# Reading substitutions in a minibinder for the DPE2 CBM20 domain

The target is the CBM20 domain of 4-alpha-glucanotransferase DPE2 from Arabidopsis thaliana.

Target sequence: SDQDDSVVVQFKICCPDIGEGTSVYVLGTPEKLGNWKVENGLRLNYVDDSIWEADCLIPKADFPIKYRYCKVQKEDSIGFESGGNRELSLHSIGSKQEYIVMSDGLFRAMPWRG

Starting binder sequence: QLEKELRKTARKAFRKLRKDPNGQINLPAKTVTLKSGERVTLTLSGYRIKGRRIVKIYVYPAGKGKPQPSRVVRYEEKDLQ

This is the structural model for those sequences.
């Protein structure tokens, strides 16, 4: 495996009102994001002000990636964010970048125009 | 005692990271009891990119509710020896 062909992506989301025993995950198309299966997904770490984050080393060959944030309790998915899949392509991160932060804003709890 | 435990944890993580064919590790939560009797939970992730090995450790106080981490520490292996 060659890390030279990978990018570190930090996923960062604001997800307020998460109760005890519930965590936020990223699920998505690459194997590193579980190929949409929660048991293989990226578990985020709670930090400050309702922010959850984790770094993930993703092969460039897996881009573009599609992903969503998901609330998980006891290894079971209890709620994907609403809306369509988020997407990240290599065109948006430049060919020389090794580390990118995806500050994805707020967990989309319901369809809303703004 | 916390700092000594964090460095120990980081060194173990670097050893695993050196051997990991995918260049990334995520270690499960580990509860540690400090000399004071305080319990903390550590979570850790790390990656290897272009010869650099980096880990981040999140330190959470034990207790009910969802506490903010008391520390988030980043180590690069060259700085630990």
């Amino acid at each position: 495996s060659d890390q030279d062909d990978s990018v570190v992506v930090q996923f960062k989301i604001c997800c307020p009102d998460i109760g005890e025993g519930t965590s936020v995950y990223v699920l998505g198309t690459p194997e590193k994001l579980g190929n949409w299966k929660v048991e293989n997904g990226l578990r985020l770490n709670y930090v400050d002000d309702s922010i959850w984050e984790a770094d993930c080393l993703i092969p460039k060959a897996d881009f573009p990636i599609k992903y969503r944030y998901c609330k998980v309790q006891k290894e079971d998915s209890i709620g994907f964010e609403s809306g369509g899949n988020r997407e990240l392509s290599l065109h948006s991160i430049g060919s020389k970048q090794e580390y990118i932060v995806m500050s994805d804003g707020l967990f989309r709890a319901m369809p809303w125009r703004g | 005692q916390l700092e000594k435990e964090l460095r120990k944890t980081a060194r173990k993580a670097f050893r695993k990271l050196r051997k990991d064919p995918n260049g990334q590790i995520n270690l499960p939560a580990k509860t540690v009891t400090l000399k004071s009797g305080e319990r903390v939970t550590l979570t850790l992730s790390g990656y290897r990119i272009k010869g650099r090995r980096i880990v981040k450790i999140y330190v959470y106080p034990a207790g009910k509710g969802k506490p903010q981490p008391s520390r988030v520490v980043r180590y690069e292996e060259k700085d630990l020896q």

All structures and binding outcomes here are computed predictions, not measurements.

## Ala29Gly/Arg48Glu/Tyr60Arg

Each candidate is built on and compared with the reference, the best binder so far, initially the starting sequence. In that binder, loop residue Ala29 has no lasting target contact, Arg48 in strand 3 grazes target Gln3 and Leu57, and Tyr60 in strand 4 hydrogen-bonds to the backbone of target Tyr46. What is the expected effect of these substitutions?

Result: Binding is expected to stay about the same, so the reference stands.

The binder shifts, with Arg60 lying against target Tyr46 and hydrogen-bonding to the backbone of target Val47. Contacts elsewhere are both made and broken, which may even out.

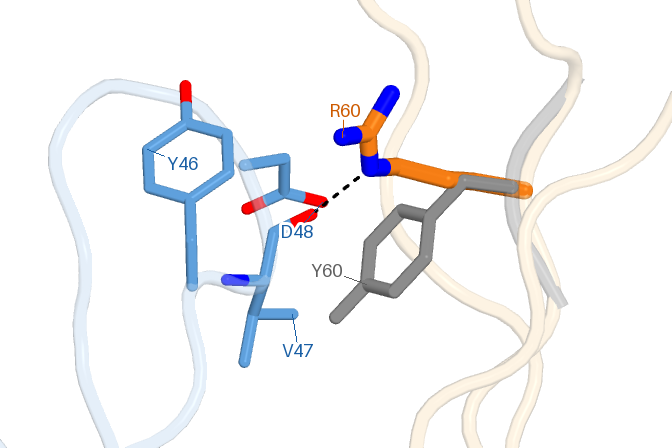
Tyr60Arg near target Tyr46, Val47 and Asp48, with the old binder overlaid on the new pose, the old side chain gray, the new one orange and target residues blue. Each close-up shows one of several predicted models, with close polar atoms joined by dashes; the description keeps to bonds found in a majority of the models.

## Ile25Val/Ile49Ala/Gln68Lys

Binder Ile25 in strand 1 has no stable partner, while Ile49 in strand 3 skims a target patch including Val8 and Leu57. Loop residue Gln68 meets target Tyr46 and hydrogen-bonds to target Asp48. Is this candidate likely to bind more strongly?

Result: No, it is predicted to be roughly neutral and is set aside.

Binder Lys68 forms a salt bridge with target Asp48, and Ala49 rests against target Leu57. Losses elsewhere, including binder Gln24's hydrogen bond to that leucine's backbone, may offset the new charge pair.

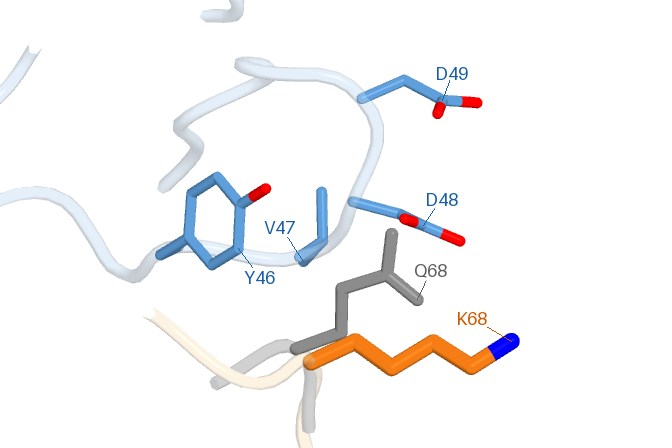
Gln68Lys beside target Tyr46, Val47, Asp48 and Asp49.

## Arg48Glu

This substitution reverses the charge of binder Arg48, which only brushes target Gln3 and Leu57. How does it change affinity?

Result: Predicted affinity is essentially unchanged, and the reference stays.

The glutamate also only brushes target Leu57. The position seems too peripheral for its charge to matter much.

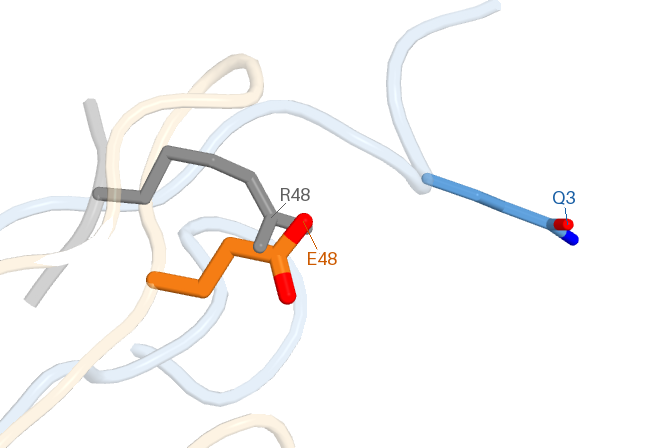
Arg48Glu with target Gln3.

## Tyr47Asp/Gln68Ile

Binder Tyr47 in strand 3 lies against target Val8 and Asp55, and binder Gln68 engages target Tyr46 and Asp48. Is binding impaired by replacing both?

Result: No, it is predicted to be preserved, though the candidate is not adopted.

The binder repositions. Its Asp47 pairs with the positive charge of target Lys32 and hydrogen-bonds to the backbone of target Leu57, while its Ile68 makes only glancing contact. The new polar interactions may compensate for those lost.

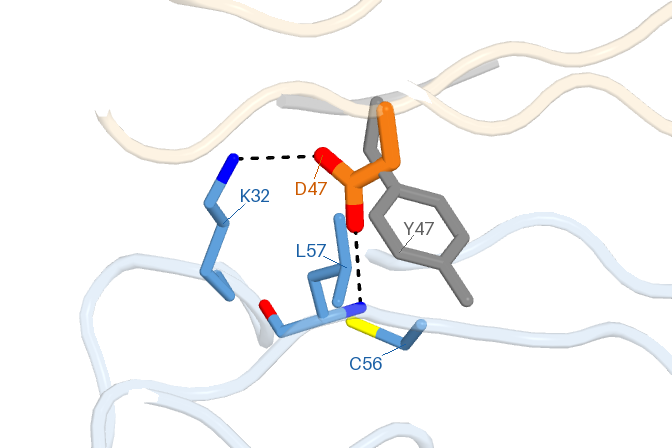
Tyr47Asp with target Lys32, Cys56 and Leu57, the old binder overlaid on the new pose.

## Gln24Lys/Lys50His/Tyr60Phe

Binder Gln24 in strand 1 sits against target Cys56 and Leu57, hydrogen-bonding to the latter's backbone. In the binder's loop, Lys50 forms a salt bridge with target Glu98, and binder Tyr60 bonds to the backbone of target Tyr46. What should these substitutions do to binding?

Result: They are expected to diminish it and are dropped.

No reliable binding arrangement emerges. Histidine is mostly uncharged and phenylalanine lacks tyrosine's hydroxyl, so lost polar contacts are a plausible cause, but no single substitution can be blamed.

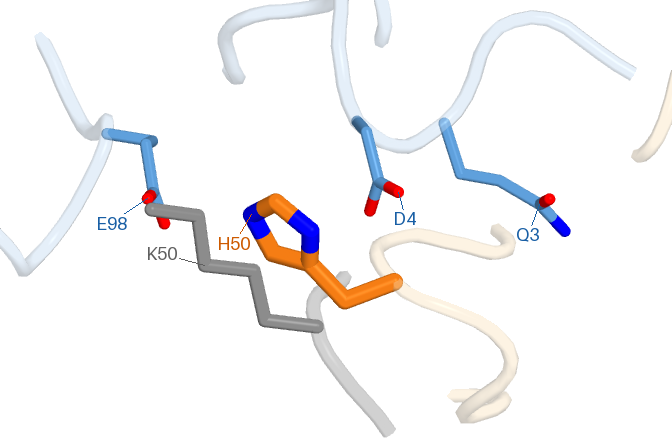
Lys50His with target Gln3, Asp4 and Glu98.

## Arg48Pro

Binder Arg48, on the fringe of target Gln3 and Leu57, now becomes proline. Is that likely to strengthen binding?

Result: No, it is predicted to weaken binding, and the reference holds.

The binder's placement becomes uncertain. Since glutamate is tolerated here, the likely problem is the backbone: proline lacks an amide hydrogen and restricts backbone angles, which could distort strand 3.

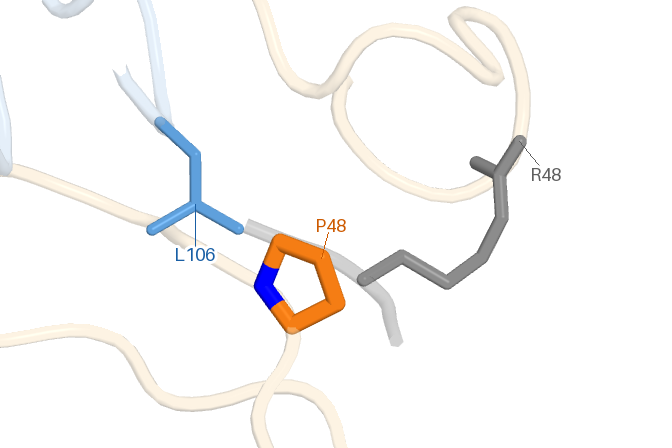
Arg48Pro with target Leu106, the old binder overlaid on the new pose.

## Gln24Lys/Gln68Glu

Two neutral binder residues take on charges: Gln24, which hydrogen-bonds to the backbone of target Leu57, and Gln68, which bonds to target Asp48. How does affinity respond?

Result: Predicted affinity falls, so neither substitution is kept.

The modelled complex is too uncertain to assign contacts. Binder Glu68 might repel target Asp48, and lysine may be a poor replacement for Gln24's amide. Both candidates with Gln24Lys fare worse, but neither isolates it.

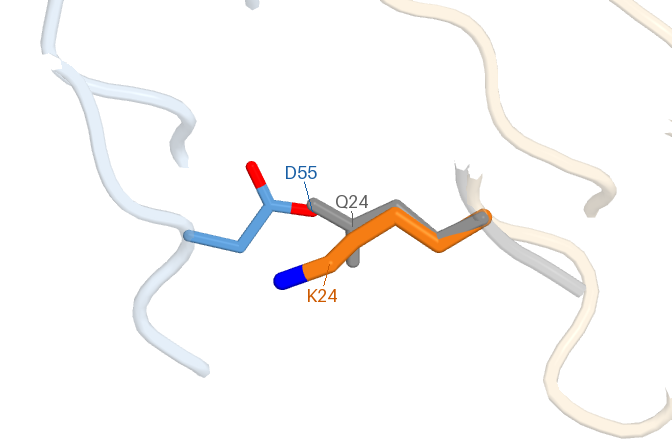
Gln24Lys with target Asp55, the old binder overlaid on the new pose.

## Asn22Thr/Lys50Asn/Tyr58Pro

Binder loop residue Asn22 grazes target Lys32 and Leu57, and binder Lys50 pairs with target Glu98. In binder strand 4, Tyr58 covers target Asn45, Val47 and Glu53, hydrogen-bonding to the last. Is binding impaired by this trio?

Result: No, modelled binding is about the same, and the reference is retained.

Binder Pro58 keeps only a faint contact with target Glu53, but the binder shifts. Its Thr22 hydrogen-bonds to target Gln3, and its Asn50 to target Asp4 and Glu98, perhaps making up for the missing ring.

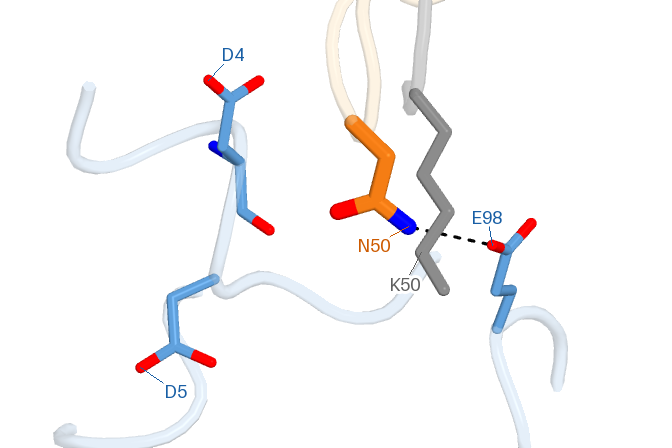
Lys50Asn with target Asp4, Asp5 and Glu98.

## Arg48Ser

A small polar residue replaces binder Arg48, with its faint contacts to target Gln3 and Leu57. What effect is expected?

Result: No appreciable effect on binding is expected, and the serine is not kept.

Binder Ser48 lightly touches target Asp4 and Leu57. This again suggests that the arginine side chain contributes little.

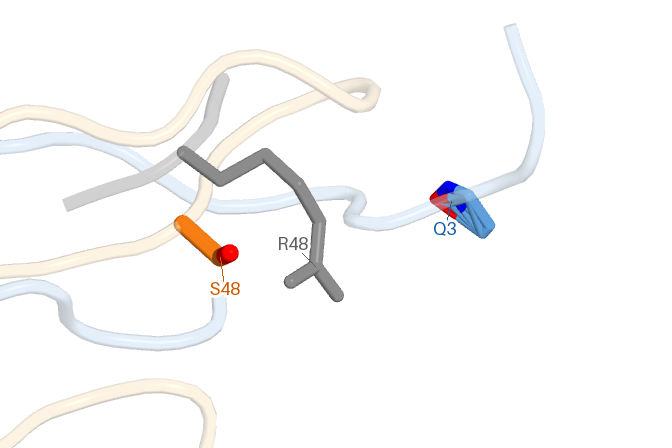
Arg48Ser with target Gln3.

## Arg48Thr/Ile49Ser/Lys56Ser

Binder Arg48 and Ile49 both skim the target around Gln3 and Leu57. Binder Lys56 in strand 4 forms salt bridges with target Glu53 and Asp55. Are smaller polar residues likely to strengthen binding?

Result: No, weaker binding is predicted, and the candidate is discarded.

The binder cannot be placed with confidence. Serine cannot replace lysine's charge between the acidic target residues, which is one plausible cause, although the strand 3 substitutions may contribute.

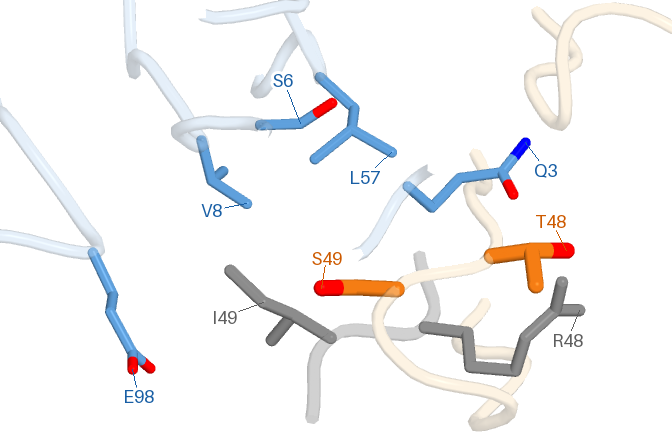
Ile49Ser and Arg48Thr with target Gln3, Ser6, Val8, Leu57 and Glu98.

## Ile49Tyr

Binder Ile49 loosely contacts target Gln3, Ser6, Val8, Leu57 and Glu98. How does a bulkier aromatic side chain change affinity?

Result: Predicted affinity stays about level, leaving the reference in place.

The binding geometry is uncertain, however, so contacts cannot explain the outcome or show that the ring fits.

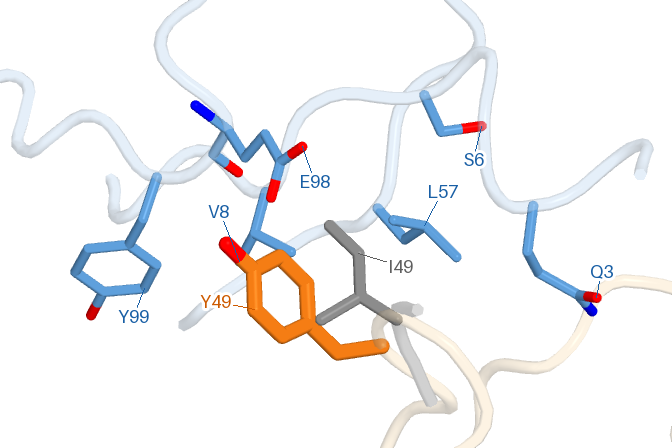
Ile49Tyr with target Gln3, Ser6, Val8, Leu57, Glu98 and Tyr99.

## Lys30Val/Arg48Glu/Val59Ile

Binder Lys30 in strand 2 and Val59 in strand 4 make no consistent target contact, and Arg48 just reaches target Gln3 and Leu57. Is binding impaired by changing them together?

Result: Not at all; it is predicted to be greatly enhanced. This candidate becomes the reference.

The substituted residues gain no contacts. Elsewhere, binder Pro67 settles against target Ile18 and Trp52, while binder Pro69 trades target Val47 for Asp48, which binder Gln68 releases.

Arg48Glu alone is neutral, so at least one of the other substitutions seems necessary. Valine and isoleucine both suit strands and might steady the fold that presents this loop, though the contacts do not establish that.

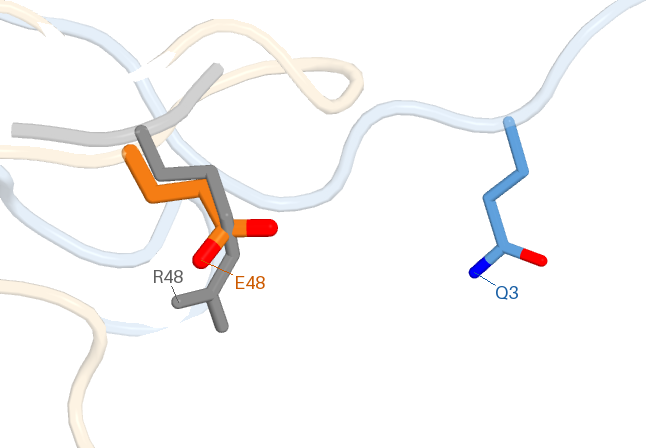
Arg48Glu with target Gln3.

## Tyr60Arg/Gln68Lys

In the new reference, binder Tyr60 leans on target Tyr46 and bonds to its backbone, while binder Gln68 merely grazes it. What is the expected effect of two added positive charges?

Result: Binding is expected to be much the same, and the pair is not carried forward.

Binder Arg60 finds no steady partner, and Lys68 only brushes target Tyr46. Neither forms a salt bridge, which may be why the charges add little.

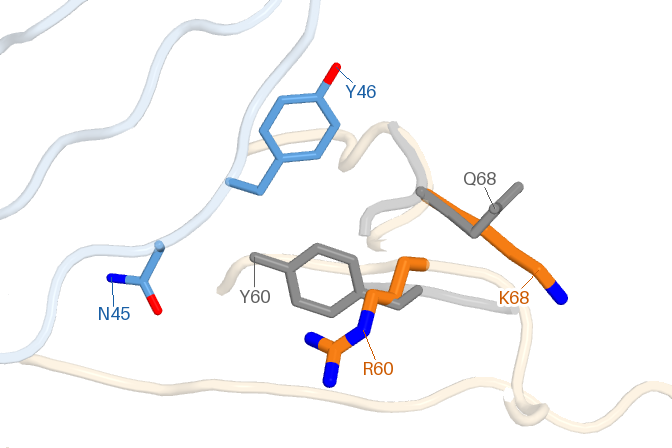
Tyr60Arg and Gln68Lys with target Asn45 and Tyr46.

## Glu48Ile/Pro67Gln

Binder Glu48 lightly touches target Leu57, while binder Pro67 nestles against target Ile18, Tyr46 and Trp52. Is replacing both likely to strengthen binding?

Result: No, it is predicted to weaken binding greatly. The reference stands.

Binder Gln67 only skims target Tyr46, Ile48 remains peripheral, and binder Lys56 loses its salt bridge to target Asp55. A flexible polar side chain probably suits the hydrophobic patch less well than proline's ring, though Pro67Gln is not tested alone.

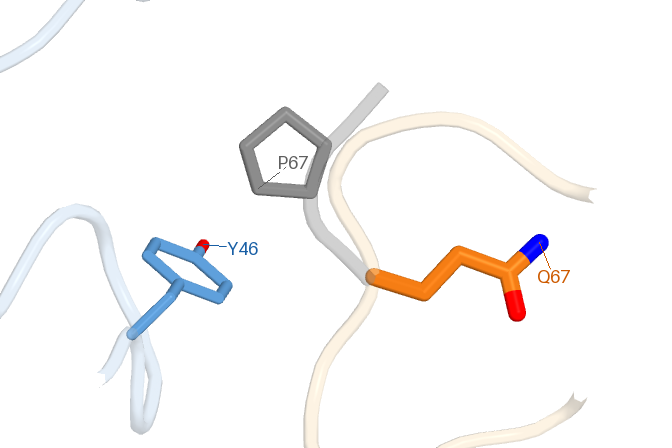
Pro67Gln with target Tyr46, the old binder overlaid on the new pose.

## Asn22Asp/Thr43Phe/Tyr47Arg

Binder Asn22 brushes target Lys32 and Leu57. In binder strand 3, Thr43 hydrogen-bonds to target Asn45, and Tyr47 rests on target Val8 and Asp55. How do these substitutions change affinity?

Result: Predicted affinity drops sharply, and none is kept.

No dependable pose is found. Phenylalanine adds bulk in place of a hydroxyl, and arginine puts a charge where a ring meets target Val8. Either could disturb the fit, as could the new aspartate.

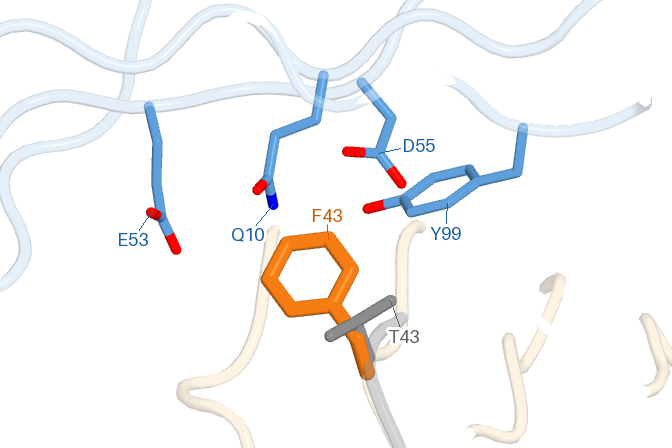
Thr43Phe with target Gln10, Glu53, Asp55 and Tyr99, the old binder overlaid on the new pose.

## Gln24Met/Pro67Gly/Pro69His

Binder Gln24 bonds to the backbone of target Leu57. In the binder's loop, Pro67 meets target Ile18, Tyr46 and Trp52, and Pro69 meets target Asp48. Is binding impaired by these replacements?

Result: Yes, it is predicted to be impaired, so the reference stays.

Binder Met24 lies against target Cys56 and Leu57, and His69 hydrogen-bonds to target Asp48, but Gly67 hardly reaches target Tyr46. Glycine has no side chain to cover the patch and may loosen the loop, plausibly outweighing those gains.

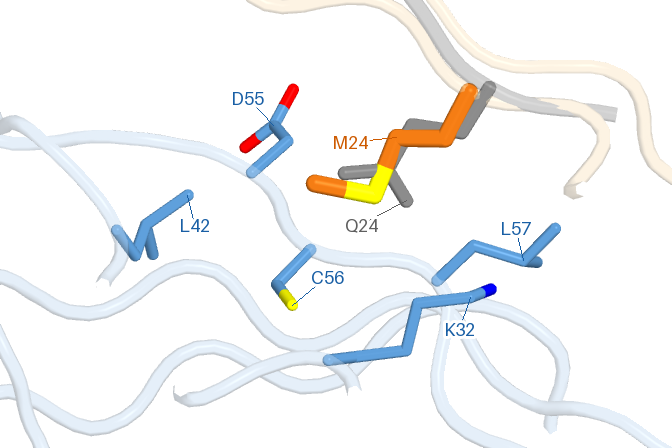
Gln24Met with target Lys32, Leu42, Asp55, Cys56 and Leu57.

## Tyr60Arg

Binder Tyr60, which touches target Tyr46 and hydrogen-bonds to its backbone, is now replaced on its own. What is the expected effect?

Result: Binding is expected to be slightly enhanced, and this becomes the reference.

Binder Arg60 has no lasting target contact, and binder Thr43 loses its hydrogen bond to target Asn45. The contacts do not explain the gain, and the earlier combinations containing Tyr60Arg are neutral.

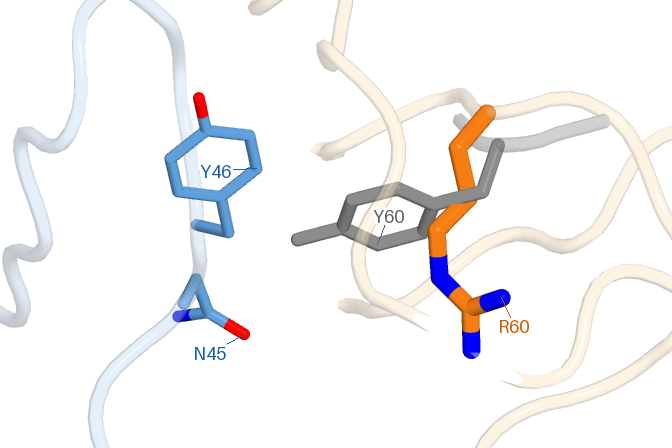
Tyr60Arg with target Asn45 and Tyr46.

## Thr9Gln/Lys16Ala

Binder Thr9 and Lys16 lie in helix 1, without stable target contacts. Is this pair of substitutions likely to strengthen binding?

Result: Yes, a slight gain is predicted, and both join the reference.

Neither new residue engages the target, although binder Gln24 now rests against target Cys56. Glutamine and alanine both favor helices, so the benefit may come from a steadier fold.

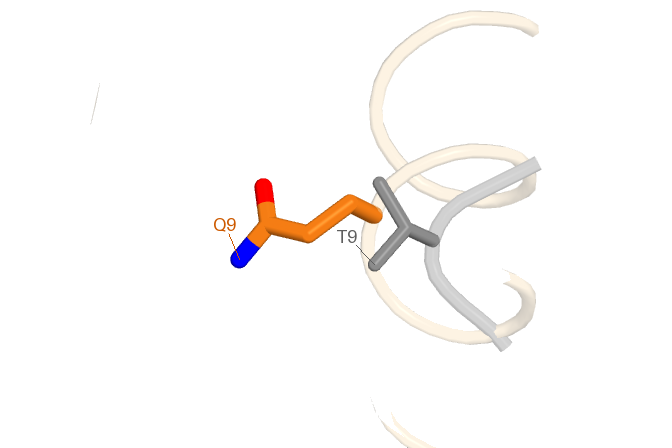
Thr9Gln, with no target residue close enough to draw.

## Pro69Gln/Ser70Leu

Binder Pro69 sits against target Tyr46 and Asp48. Its loop neighbor Ser70 hydrogen-bonds to the backbone of target Tyr46 and pairs backbone to backbone with target Val47. How does replacing both change affinity?

Result: Predicted affinity is far lower, and the candidate is rejected.

Neither new residue holds on to the target. Farther away, binder Ile49 loses contact with target Val8 and Glu98, and binder Arg52 loses its salt bridge to that glutamate. The original pair probably shapes the loop for close approach, helping seat the whole binder.

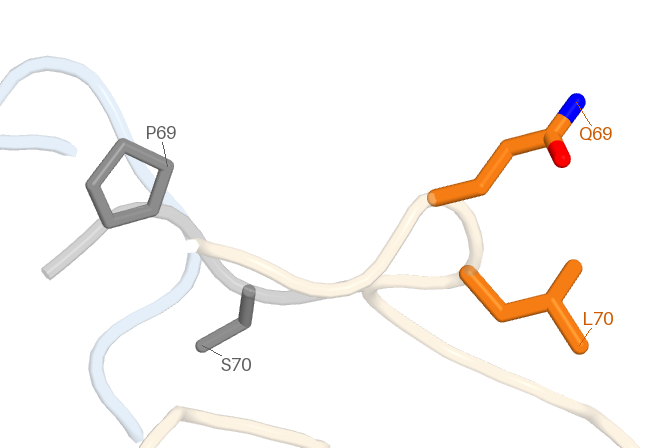
Pro69Gln and Ser70Leu, the old binder overlaid on the new pose, with no target residue close enough to draw.

## Thr9Gln/Lys16Ala/Lys30Val/Arg48Glu/Val59Ile/Tyr60Arg

The best design overall carries these substitutions. It is predicted to bind far better than the starting binder, with a confidently modelled interface.

Final binder sequence: QLEKELRKQARKAFRALRKDPNGQINLPAVTVTLKSGERVTLTLSGYEIKGRRIVKIYIRPAGKGKPQPSRVVRYEEKDLQ

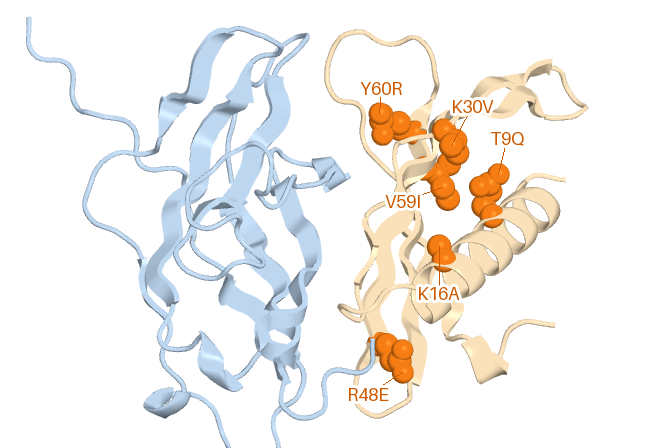
The whole final complex, with the target pale blue, the binder pale orange and side chains that differ from the start as orange spheres.

## What this target wants from a binder

The predictions most clearly favor a well-shaped loop around target Tyr46. Binder Pro67 offers a compact nonpolar ring to target Ile18, Gly19, Tyr46 and Trp52. Binder Pro69 lies against target Tyr46 and Asp48, and the small, polar Ser70 hydrogen-bonds to the adjacent target backbone. Every candidate replacing any of these residues fares worse, although each carries more than one substitution.

Along the binder's strands, the favored design pairs positive side chains with acidic ones: Lys56 with target Glu53 and Asp55, and Arg52 with target Glu98. Binder Gln24 offers an amide to the backbone of target Leu57, the backbone of binder Asn22 bonds to target Lys32, and hydrophobic Ile49 covers target Val7, Val8 and Leu57. Binder Tyr47 adds an aromatic surface against target Val8 and Asp55, as Tyr58 does against target Asn45, Val47 and Glu53, though each is replaced without net cost in a candidate that shifts its pose.

The predictions argue against proline at binder position 48 and, less directly, against lysine at 24, losing the charge at 56, and the combination Asn22Asp/Thr43Phe/Tyr47Arg. All retained substitutions end up with little or no target contact. The predictions therefore favor preserving the loop and its supporting contacts while tuning the scaffold around them with residues suited to its strands and helix.